The target is the YcgL domain-containing protein NCTC12872_00483 from Gammaproteobacteria.

Target sequence: MICAIYRSSKKEGMYLYIEKKEDFSSLPEELLNSFGKPQFAMLFNLKGEKQLRIASNDEVLNTIKQQGFYLQVPPLPENLLNSLK

Starting antibody Fv, with each chain numbered sequentially: VH: DVQLQESGPSLVKPSQTLSLTCSVTGDSSTRDVWSWIRKFPGNRLEYMGYVTYDGSTLYNPSLKSRISITRDTSKNQYYLDLNSVTTEDTATYYCANKAGRYWGQGTLVTVSA VL: DIVLTQSPATLSVTPGNSVSLSCRASQSIDLYIHWYQQKSHESPRLLIKYLASRESGIPSRFRGRGRGTRFRLSINSVETEDFGMYFCQQSLGFPITFGGGTKLEIK

Predicted complex (target, then binder):
Amino acid sequence: MICAIYRSSKKEGMYLYIEKKEDFSSLPEELLNSFGKPQFAMLFNLKGEKQLRIASNDEVLNTIKQQGFYLQVPPLPENLLNSLK
Amino acid sequence: DVQLQESGPSLVKPSQTLSLTCSVTGDSSTRDVWSWIRKFPGNRLEYMGYVTYDGSTLYNPSLKSRISITRDTSKNQYYLDLNSVTTEDTATYYCANKAGRYWGQGTLVTVSA
Amino acid sequence: DIVLTQSPATLSVTPGNSVSLSCRASQSIDLYIHWYQQKSHESPRLLIKYLASRESGIPSRFRGRGRGTRFRLSINSVETEDFGMYFCQQSLGFPITFGGGTKLEIK
């Protein structure tokens, strides 16, 4: 599976992975509103030799198959700073 | 797979320090954050605090200066100390990663004279 | 503190029917809401993270929805293994807080 990866316009370091470029129909409207306007980042082959840094390619693949998208939340340091504010 | 197990005394007297250990085994993330959560009689959950990979801590203000969460990364162990306990601290104590994917089995600690 | 209010406290359902569990926050928490299941004598199990993202291995009959301060966990065609306690949790504000829970029981 080749997925399309989008950067959040509202939340730094948050990414959205979907199977078909520009097809956000599997996301609840509320989730997409919270994510903001998606900004295309890249295409990525989940069955290729390259591995994602933040999760296993298989986890992401299976999640997209199960629910139509995968949401990547930024690493803890950003979340910790947000929690402190 | 990651496995967590709480250990420590099941009975603590009032005014003493409650001390628990969380032992983490398996393939854990080097950037994970480890939390302590307790469940009171009556099913109320309270998030007590956590320690980050870099050693920073964040504690629930309701516990003020009574709480300390520490770690021994060489043993992959995480510790909870709760000072000056009262009967209101009687609860089941859990360790978990902050994301909530991994939980220990929980340990019931009774605070009683 | 951000208060999460879950309703109803108890929900009785016949297996095969669908249910919706409510969680209301005292202030907007955006997508920073999570749902846990806890069965008797077990530890909490993460079901839904960040509003609508199912945790690995969670059946598709579990779905999270909501916006602002109003959130719901729906369970389509409840199975006998689904009975137990359900908690919402927020992670936007500190301290991290949980709702009071909804007990899902057989009718």
């Amino acid at each position: 599976m080749i997925c399309a990866i989008y950067r959040s316009s509202k939340k730094e370091g948050m990414y959205l992975y979907i199977e078909k470029k520009e097809d956000f129909s599997s996301l609840p409207e509320e989730l997409l509103n919270s994510f903001g306007k998606p900004q295309f980042a890249m295409l990525f082959n989940l069955k290729g030799e390259k591995q994602l840094r933040i999760a296993s390619n298989d986890e992401v693949l299976n999640t997209i198959k199960q629910q139509g998208f995968y949401l990547q939340v930024p690493p803890l340091p950003e979340n910790l700073l947000n929690s402190l504010k | 797979d990651v496995q967590l197990q709480e250990s420590g005394p099941s009975l603590v007297k009032p005014s003493q320090t409650l001390s628990l250990t969380c032992s983490v085994t398996g393939d854990s993330s080097t950037r994970d954050v480890w939390s302590w959560i307790r469940k009171f009689p009556g099913n109320r959950l309270e998030y007590m605090g956590y320690v980050t990979y870099d050693g920073s801590t964040l504690y629930n203000p309701s516990l003020k200066s009574r709480i300390s969460i520490t770690r021994d990364t060489s043993k992959n162990q995480y510790y909870l100390d709760l000072n000056s306990v009262t009967t209101e601290d009687t609860a089941t104590y859990y360790c978990a990663n902050k994301a909530g994917r991994y939980w220990g089995q929980g340990t019931l600690v009774t605070v009683s004279a | 503190d951000i208060v999460l209010t879950q309703s109803p406290a108890t929900l009785s359902v016949t297996p095969g029917n669908s249910v919706s569990l409510s969680c209301r926050a005292s202030q907007s928490i955006d997508l920073y809401i999570h749902w846990y299941q806890q069965k008797s004598h077990e530890s909490p199990r993460l079901l839904i993270k960040y509003l609508a993202s199912r945790e690995s291995g969670i059946p598709s009959r579990f779905r999270g929805r909501g916006r602002g301060t109003r959130f719901r966990l729906s369970i389509n065609s409840v199975e006998t293994e689904d009975f137990g306690m359900y908690f919402c949790q927020q992670s936007l504000g500190f301290p991290i807080t949980f709702g009071g829970g909804t007990k899902l029981e057989i009718k």

All structures and binding effects described here are computed predictions, not measurements.

## Heavy L58R and light D30G

What happens when heavy L58R in CDR-H2 is combined with light D30G in CDR-L1?

Result: Predicted binding is much weaker than for the starting design. Heavy L58 originally rests against target L84, while light D30 forms a salt bridge with target K11 and a hydrogen bond to target S34. The mutant cannot be placed reliably on the target. Putting a charge beside a leucine could be costly, as could removing the acid that pairs with a lysine, but the effects cannot be separated.

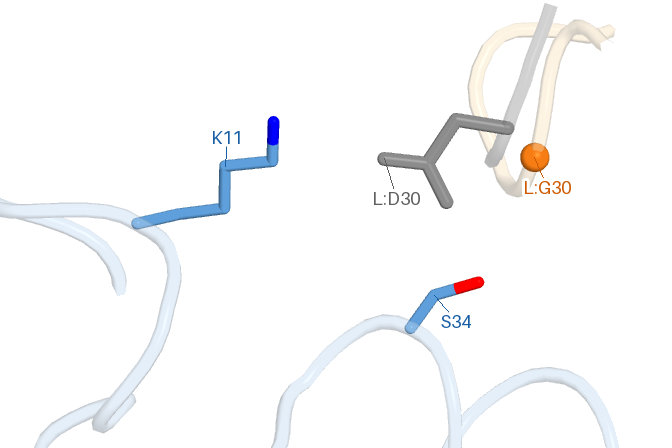
Light D30G with target K11 and S34; close-ups show the old side chain in gray, the new one in orange and target residues in blue. These views use one predicted model apiece and draw its polar contacts as dashes; a bond that most other predictions lack is treated as absent in the text.

## Heavy T57Y and light L92T

How does a mutant with heavy T57Y in CDR-H2 and light L92T in CDR-L3 fare?

Result: It is predicted to bind better, and both mutations are carried forward. Heavy T57 has no lasting contact, whereas the tyrosine grazes target L84, which neighboring heavy S56 now also meets. Light T92 gives up the leucine's faint contact with target S83. Fuller coverage of the hydrophobic L84 may help, though neither mutation can be credited alone.

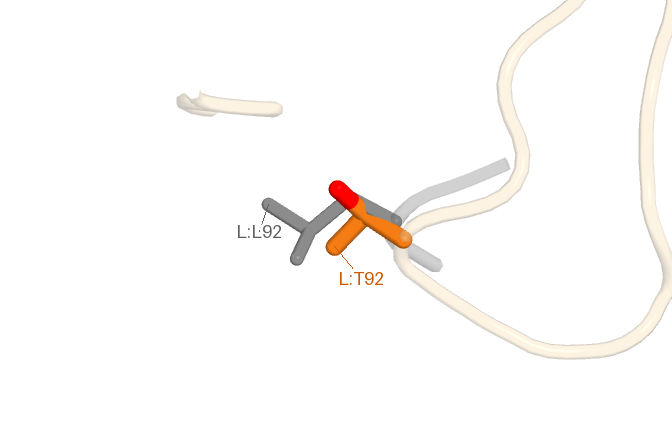
Light L92T, with no target residue near enough to be drawn.

## Heavy Y50D

Can aspartate replace the tyrosine at heavy 50 in CDR-H2?

Result: Y50D is predicted to impair binding and is set aside. The tyrosine lightly brushes target L76, L80 and L84, while aspartate makes no lasting contact. Light L31 also loses touch with target L31. A short, charged side chain is probably a poor partner for a cluster of leucines, which offers nothing to compensate for the water it would shed.

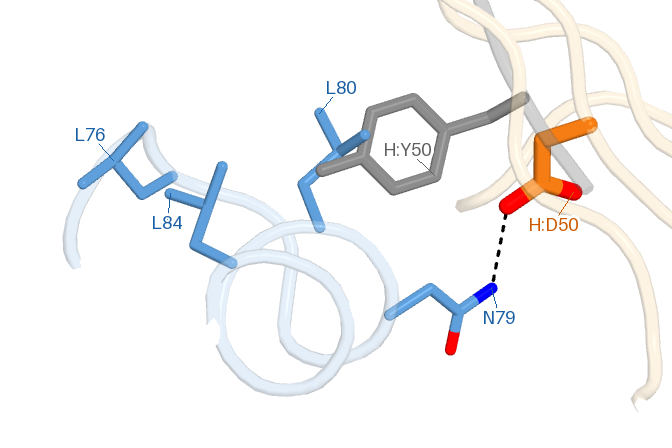
Heavy Y50D with target L76, N79, L80 and L84.

## Light Y32Q

What does light Y32Q, in CDR-L1, do to the best design so far?

Result: It is expected to reduce affinity sharply and is not kept. The tyrosine lies against target K11, and a flat ring can be a good surface for lysine's long hydrocarbon stem. With glutamine, the model finds no dependable arrangement of the complex, so the importance of that ring is an inference from the old contact.

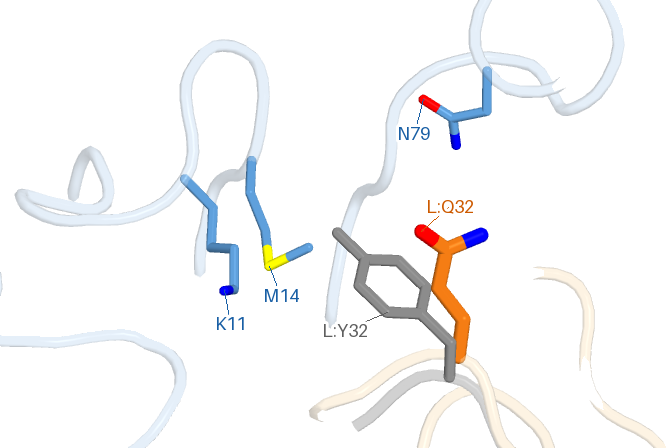
Light Y32Q with target K11, M14 and N79.

## Light Y32S

How does a small serine compare with tyrosine at light 32?

Result: Predicted binding is far weaker with Y32S, so tyrosine stays. Serine loses the contact with target K11. Nearby, light D30 loses its hydrogen bond to target S34, and light L31 parts from target K11 and L31, although light I58 gains a backbone hydrogen bond to target Q66. The ring seems to help hold the whole loop against the target.

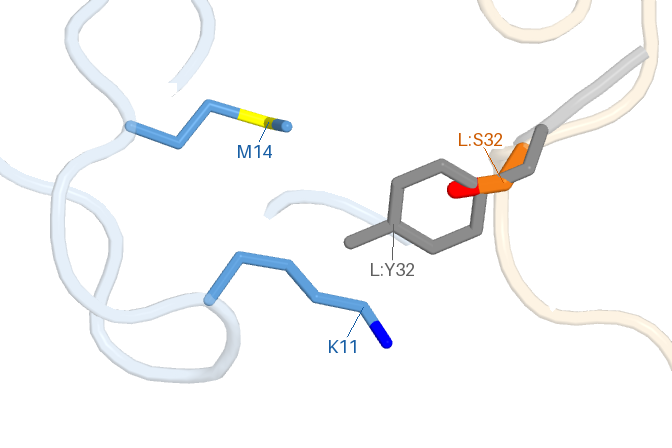
Light Y32S with target K11 and M14.

## Light S53R

What follows from light S53R, which puts a long, charged side chain in CDR-L2?

Result: The mutant is predicted to bind worse and is dropped. Serine hydrogen-bonds to target Q67; arginine instead lies against target Y70 and bonds to the backbone of target L71. The binder shifts, with light A52 and R54 gaining contacts to target Q67 while heavy S56 leaves target L84. Accommodating the arginine may cost more than its new contacts return.

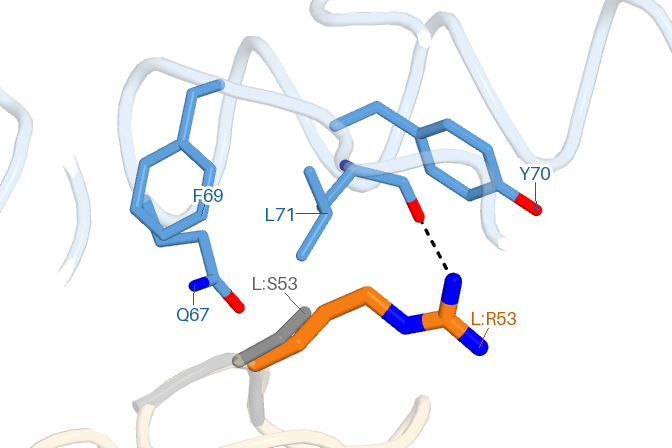
Light S53R with target Q67, F69, Y70 and L71.

## Heavy Y50F

What is the effect of heavy Y50F, which removes only the ring's hydroxyl?

Result: Y50F is expected to enhance affinity and joins the best design so far. Where tyrosine only skims the target's leucines, phenylalanine settles against L76 and L84. Heavy V33 and T52 also meet target L76, and heavy Y57 forms a backbone-to-backbone hydrogen bond with target K85. Without a polar tip, the ring can probably sit more snugly in this oily patch.

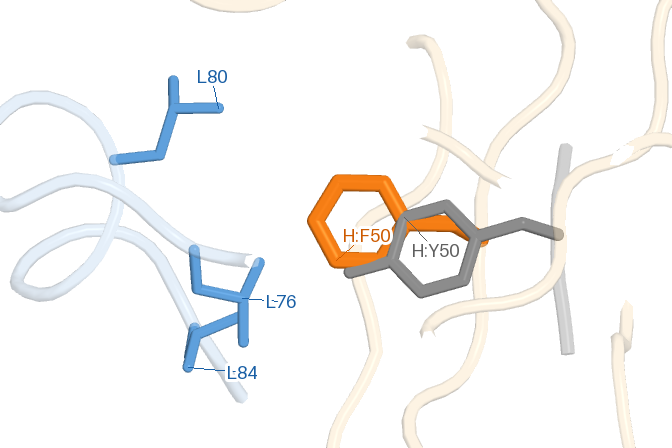
Heavy Y50F with target L76, L80 and L84.

## Light R54K

Does it matter whether light 54, in CDR-L2, is arginine or lysine?

Result: R54K leaves predicted binding about the same, and arginine is retained. Lysine loses arginine's hydrogen bond to the backbone of target Q66 and its packing with target Q67, but the position's own backbone still bonds to Q67. Light I58 gains a backbone bond to target Q66, while heavy V33 and T52 leave target L76. The arginine side chain appears dispensable.

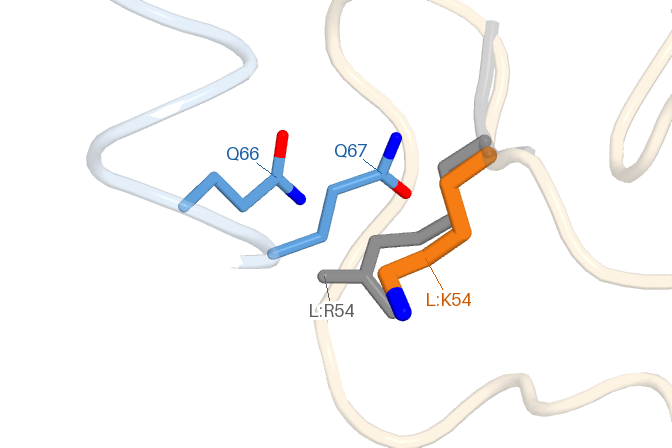
Light R54K with target Q66 and Q67.

## Heavy F50T

Can threonine stand in for the phenylalanine now at heavy 50?

Result: F50T is predicted to impair binding severely, so phenylalanine remains. Threonine does not maintain the ring's contacts with target L76 and L84, and the binder moves. Heavy T52, Y57 and L58 lose their contacts with target L76, K85 and S83, respectively. Together with aspartate, this suggests that short, polar side chains cannot fill the space beside the leucines.

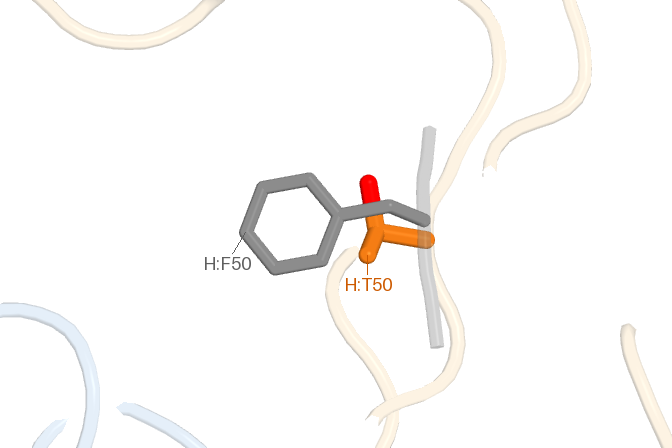
Heavy F50T, with the old binder laid onto the new pose and no target residue near enough to be drawn.

## Light D30Q and L51D

What happens with light D30Q in CDR-L1 plus light L51D in CDR-L2?

Result: Predicted binding is much weaker, and neither mutation is kept. Light D30 pairs with target K11 and S34, and light L51 nestles against target E30 and L31. The mutant has no trustworthy modelled position. Glutamine cannot form the salt bridge, and the new aspartate could be repelled by target E30, so either mutation or both may be responsible.

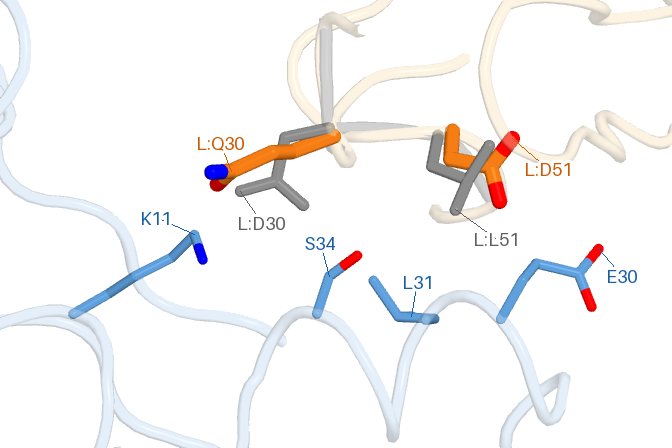
Light D30Q and L51D, laid onto the earlier design's pose, with target K11, E30, L31 and S34.

## Light Y32Q with heavy F50 present

How does light Y32Q fare now that the best design so far carries heavy F50?

Result: This mutant is predicted to bind far worse and is discarded. Tyrosine here touches target K11, P77 and N79, whereas glutamine offers only a hydrogen bond to N79. Contacts form elsewhere, including light F94 with target L80, but heavy T52 and K98 leave target L76. A hydrogen bond apparently cannot substitute for the ring's broad surface.

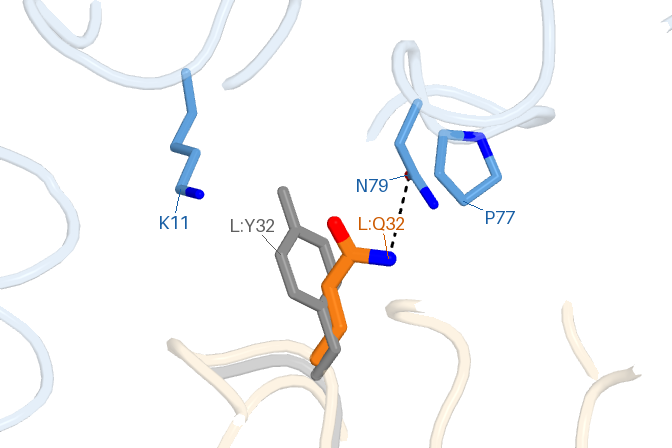
Light Y32Q with target K11, P77 and N79.

## Light Y50I and G93A

What comes of pairing light Y50I in CDR-L2 with light G93A in CDR-L3?

Result: The pair is expected to reduce affinity greatly and is not adopted. Isoleucine meets target L71 and V73 just as tyrosine does, and alanine, like glycine, only grazes target N79 and L80. The losses lie elsewhere: heavy T52 and K98 leave target L76, and light Y32 leaves target N79. The mutated residues' own contacts do not explain the drop.

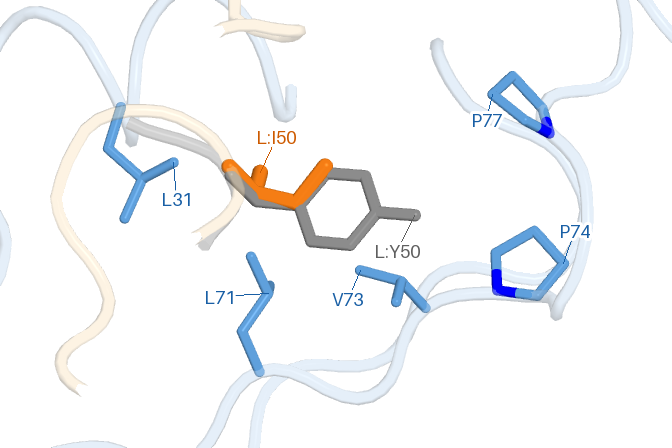
Light Y50I with target L31, L71, V73, P74 and P77.

## Light S53I and T92R

How does the design respond to light S53I together with light T92R?

Result: Predicted binding is far weaker, so both positions stay as they are. Isoleucine trades serine's hydrogen bond to target Q67 for contacts with target L31, F69 and L71, while arginine keeps the backbone bond from light 92 to target N79. Light Y50 and L51 lose target L71 and L31, respectively, and heavy K98 loses target L76. Isoleucine may crowd out its neighbors, but arginine could also contribute.

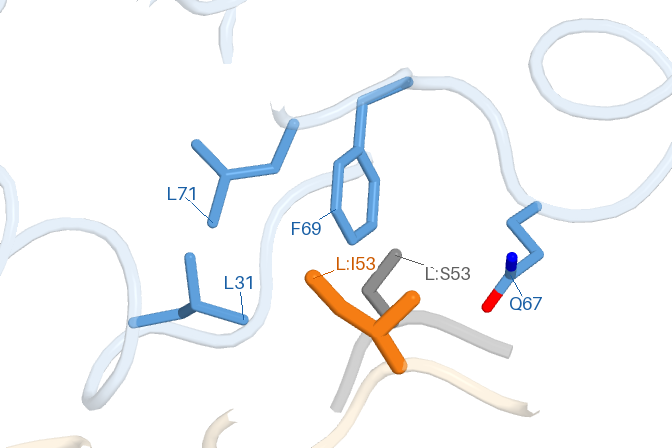
Light S53I with target L31, Q67, F69 and L71.

## Light Y50V

What does valine do at light 50 when nothing else changes?

Result: Y50V is predicted to impair binding greatly, and tyrosine is retained. Valine still touches target L71 and V73, but light Y32 loses target K11 and heavy T52 loses target L76. As with the isoleucine mutant, reaching the same partners is not enough. The larger ring may fill this site more fully and steady the surrounding interface.

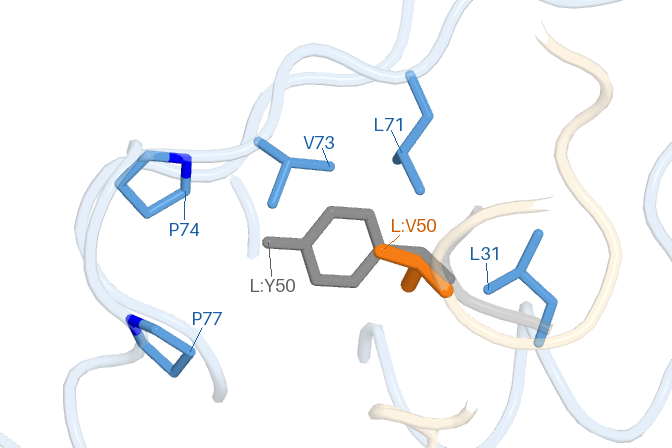
Light Y50V with target L31, L71, V73, P74 and P77.

## Heavy K98V

What is the effect of heavy K98V in CDR-H3?

Result: The mutant is predicted to bind better and becomes the best design so far. Both side chains lie against target L76, but valine does so without bringing a charge to a hydrophobic surface, a plausible source of the gain. Light Y50, S53 and I58 add contacts with target M14, L71 and Q66, respectively, while heavy T52 leaves target L76 and light G66 loses a backbone bond to target E30.

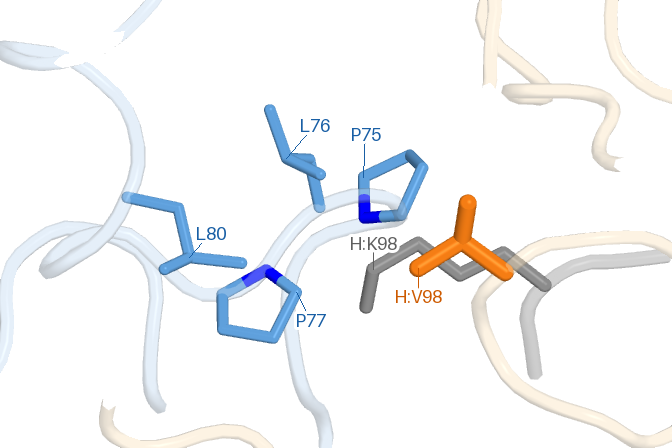
Heavy K98V with target P75, L76, P77 and L80.

## Light R54L

Can light 54 take an uncharged leucine in place of arginine?

Result: R54L is expected to leave affinity essentially unchanged and is not carried forward. Leucine loses the hydrogen bond to target Q66 but still rests against target Q66 and Q67, and the backbone bond to Q67 persists. Arginine, lysine and leucine all preserve that bond, suggesting that the backbone matters more here than charge.

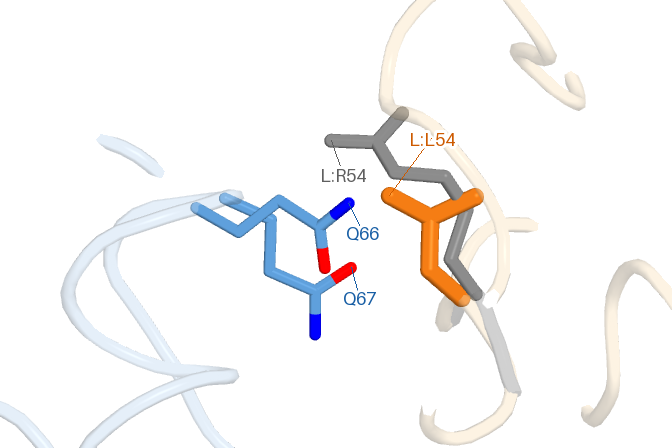
Light R54L with target Q66 and Q67.

## Heavy V33L

What happens when heavy V33L lengthens a hydrophobic side chain in CDR-H1?

Result: Predicted binding is about the same, and valine stays. Valine touches target P75 and L76, while leucine keeps only L76. Light R65 and G66 gain contacts around target P28 and E30, as light Y50, S53 and S56 lose others. Either aliphatic side chain seems adequate beside target L76.

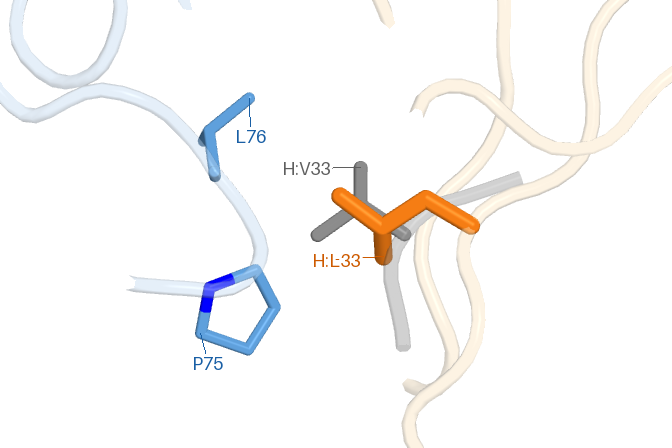
Heavy V33L with target P75 and L76.

## Light T92D

How does an acidic side chain fare at light 92?

Result: T92D is predicted to make little difference, so threonine is kept. Both residues hydrogen-bond to target N79 through their backbone, which probably explains the tolerance. Light G66 regains its backbone bond to target E30 without evident benefit.

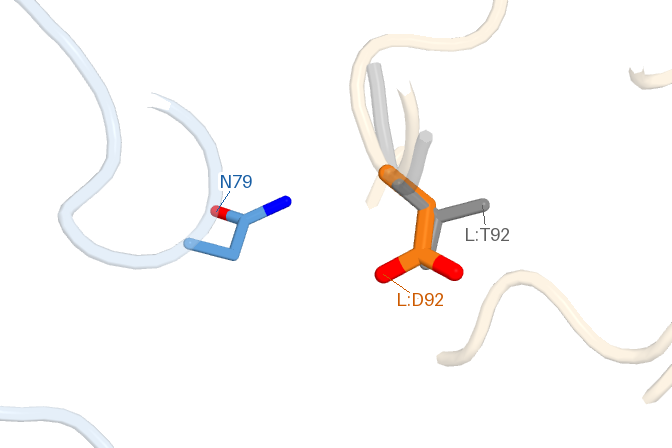
Light T92D with target N79.

## The final design

The best design overall carries heavy Y50F, T57Y and K98V with light L92T. It is predicted to bind much better than the starting design, and its interface is modelled with confidence.

Final sequence: VH: DVQLQESGPSLVKPSQTLSLTCSVTGDSSTRDVWSWIRKFPGNRLEYMGFVTYDGSYLYNPSLKSRISITRDTSKNQYYLDLNSVTTEDTATYYCANVAGRYWGQGTLVTVSA VL: DIVLTQSPATLSVTPGNSVSLSCRASQSIDLYIHWYQQKSHESPRLLIKYLASRESGIPSRFRGRGRGTRFRLSINSVETEDFGMYFCQQSTGFPITFGGGTKLEIK

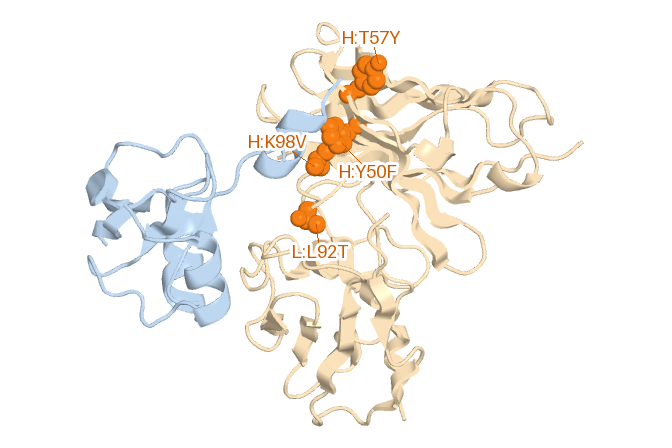
The final complex, with the target in pale blue, the binder in pale orange and side chains that differ from the start as orange spheres.

The predictions favor nonpolar side chains around target L76 and L84: phenylalanine at heavy 50, valine at heavy 98, and valine or leucine at heavy 33. Heavy Y57 and L58 extend this surface toward target S83 to K85, though neither is tested alone.

On the light chain, the predictions favor tyrosine at 32, against target K11, P77 and N79, and at 50, against target M14, L71 and V73. They also favor a small serine at light 53. Keeping light D30 beside target K11 and light L51 beside target E30 and L31 looks prudent, although that evidence comes from paired mutations. Light 54 and 92 bond through their backbones and tolerate some variety.

The changes to avoid, according to the predictions, are short polar residues at heavy 50, smaller replacements for the tyrosines at light 32 and 50, and bulk at light 53.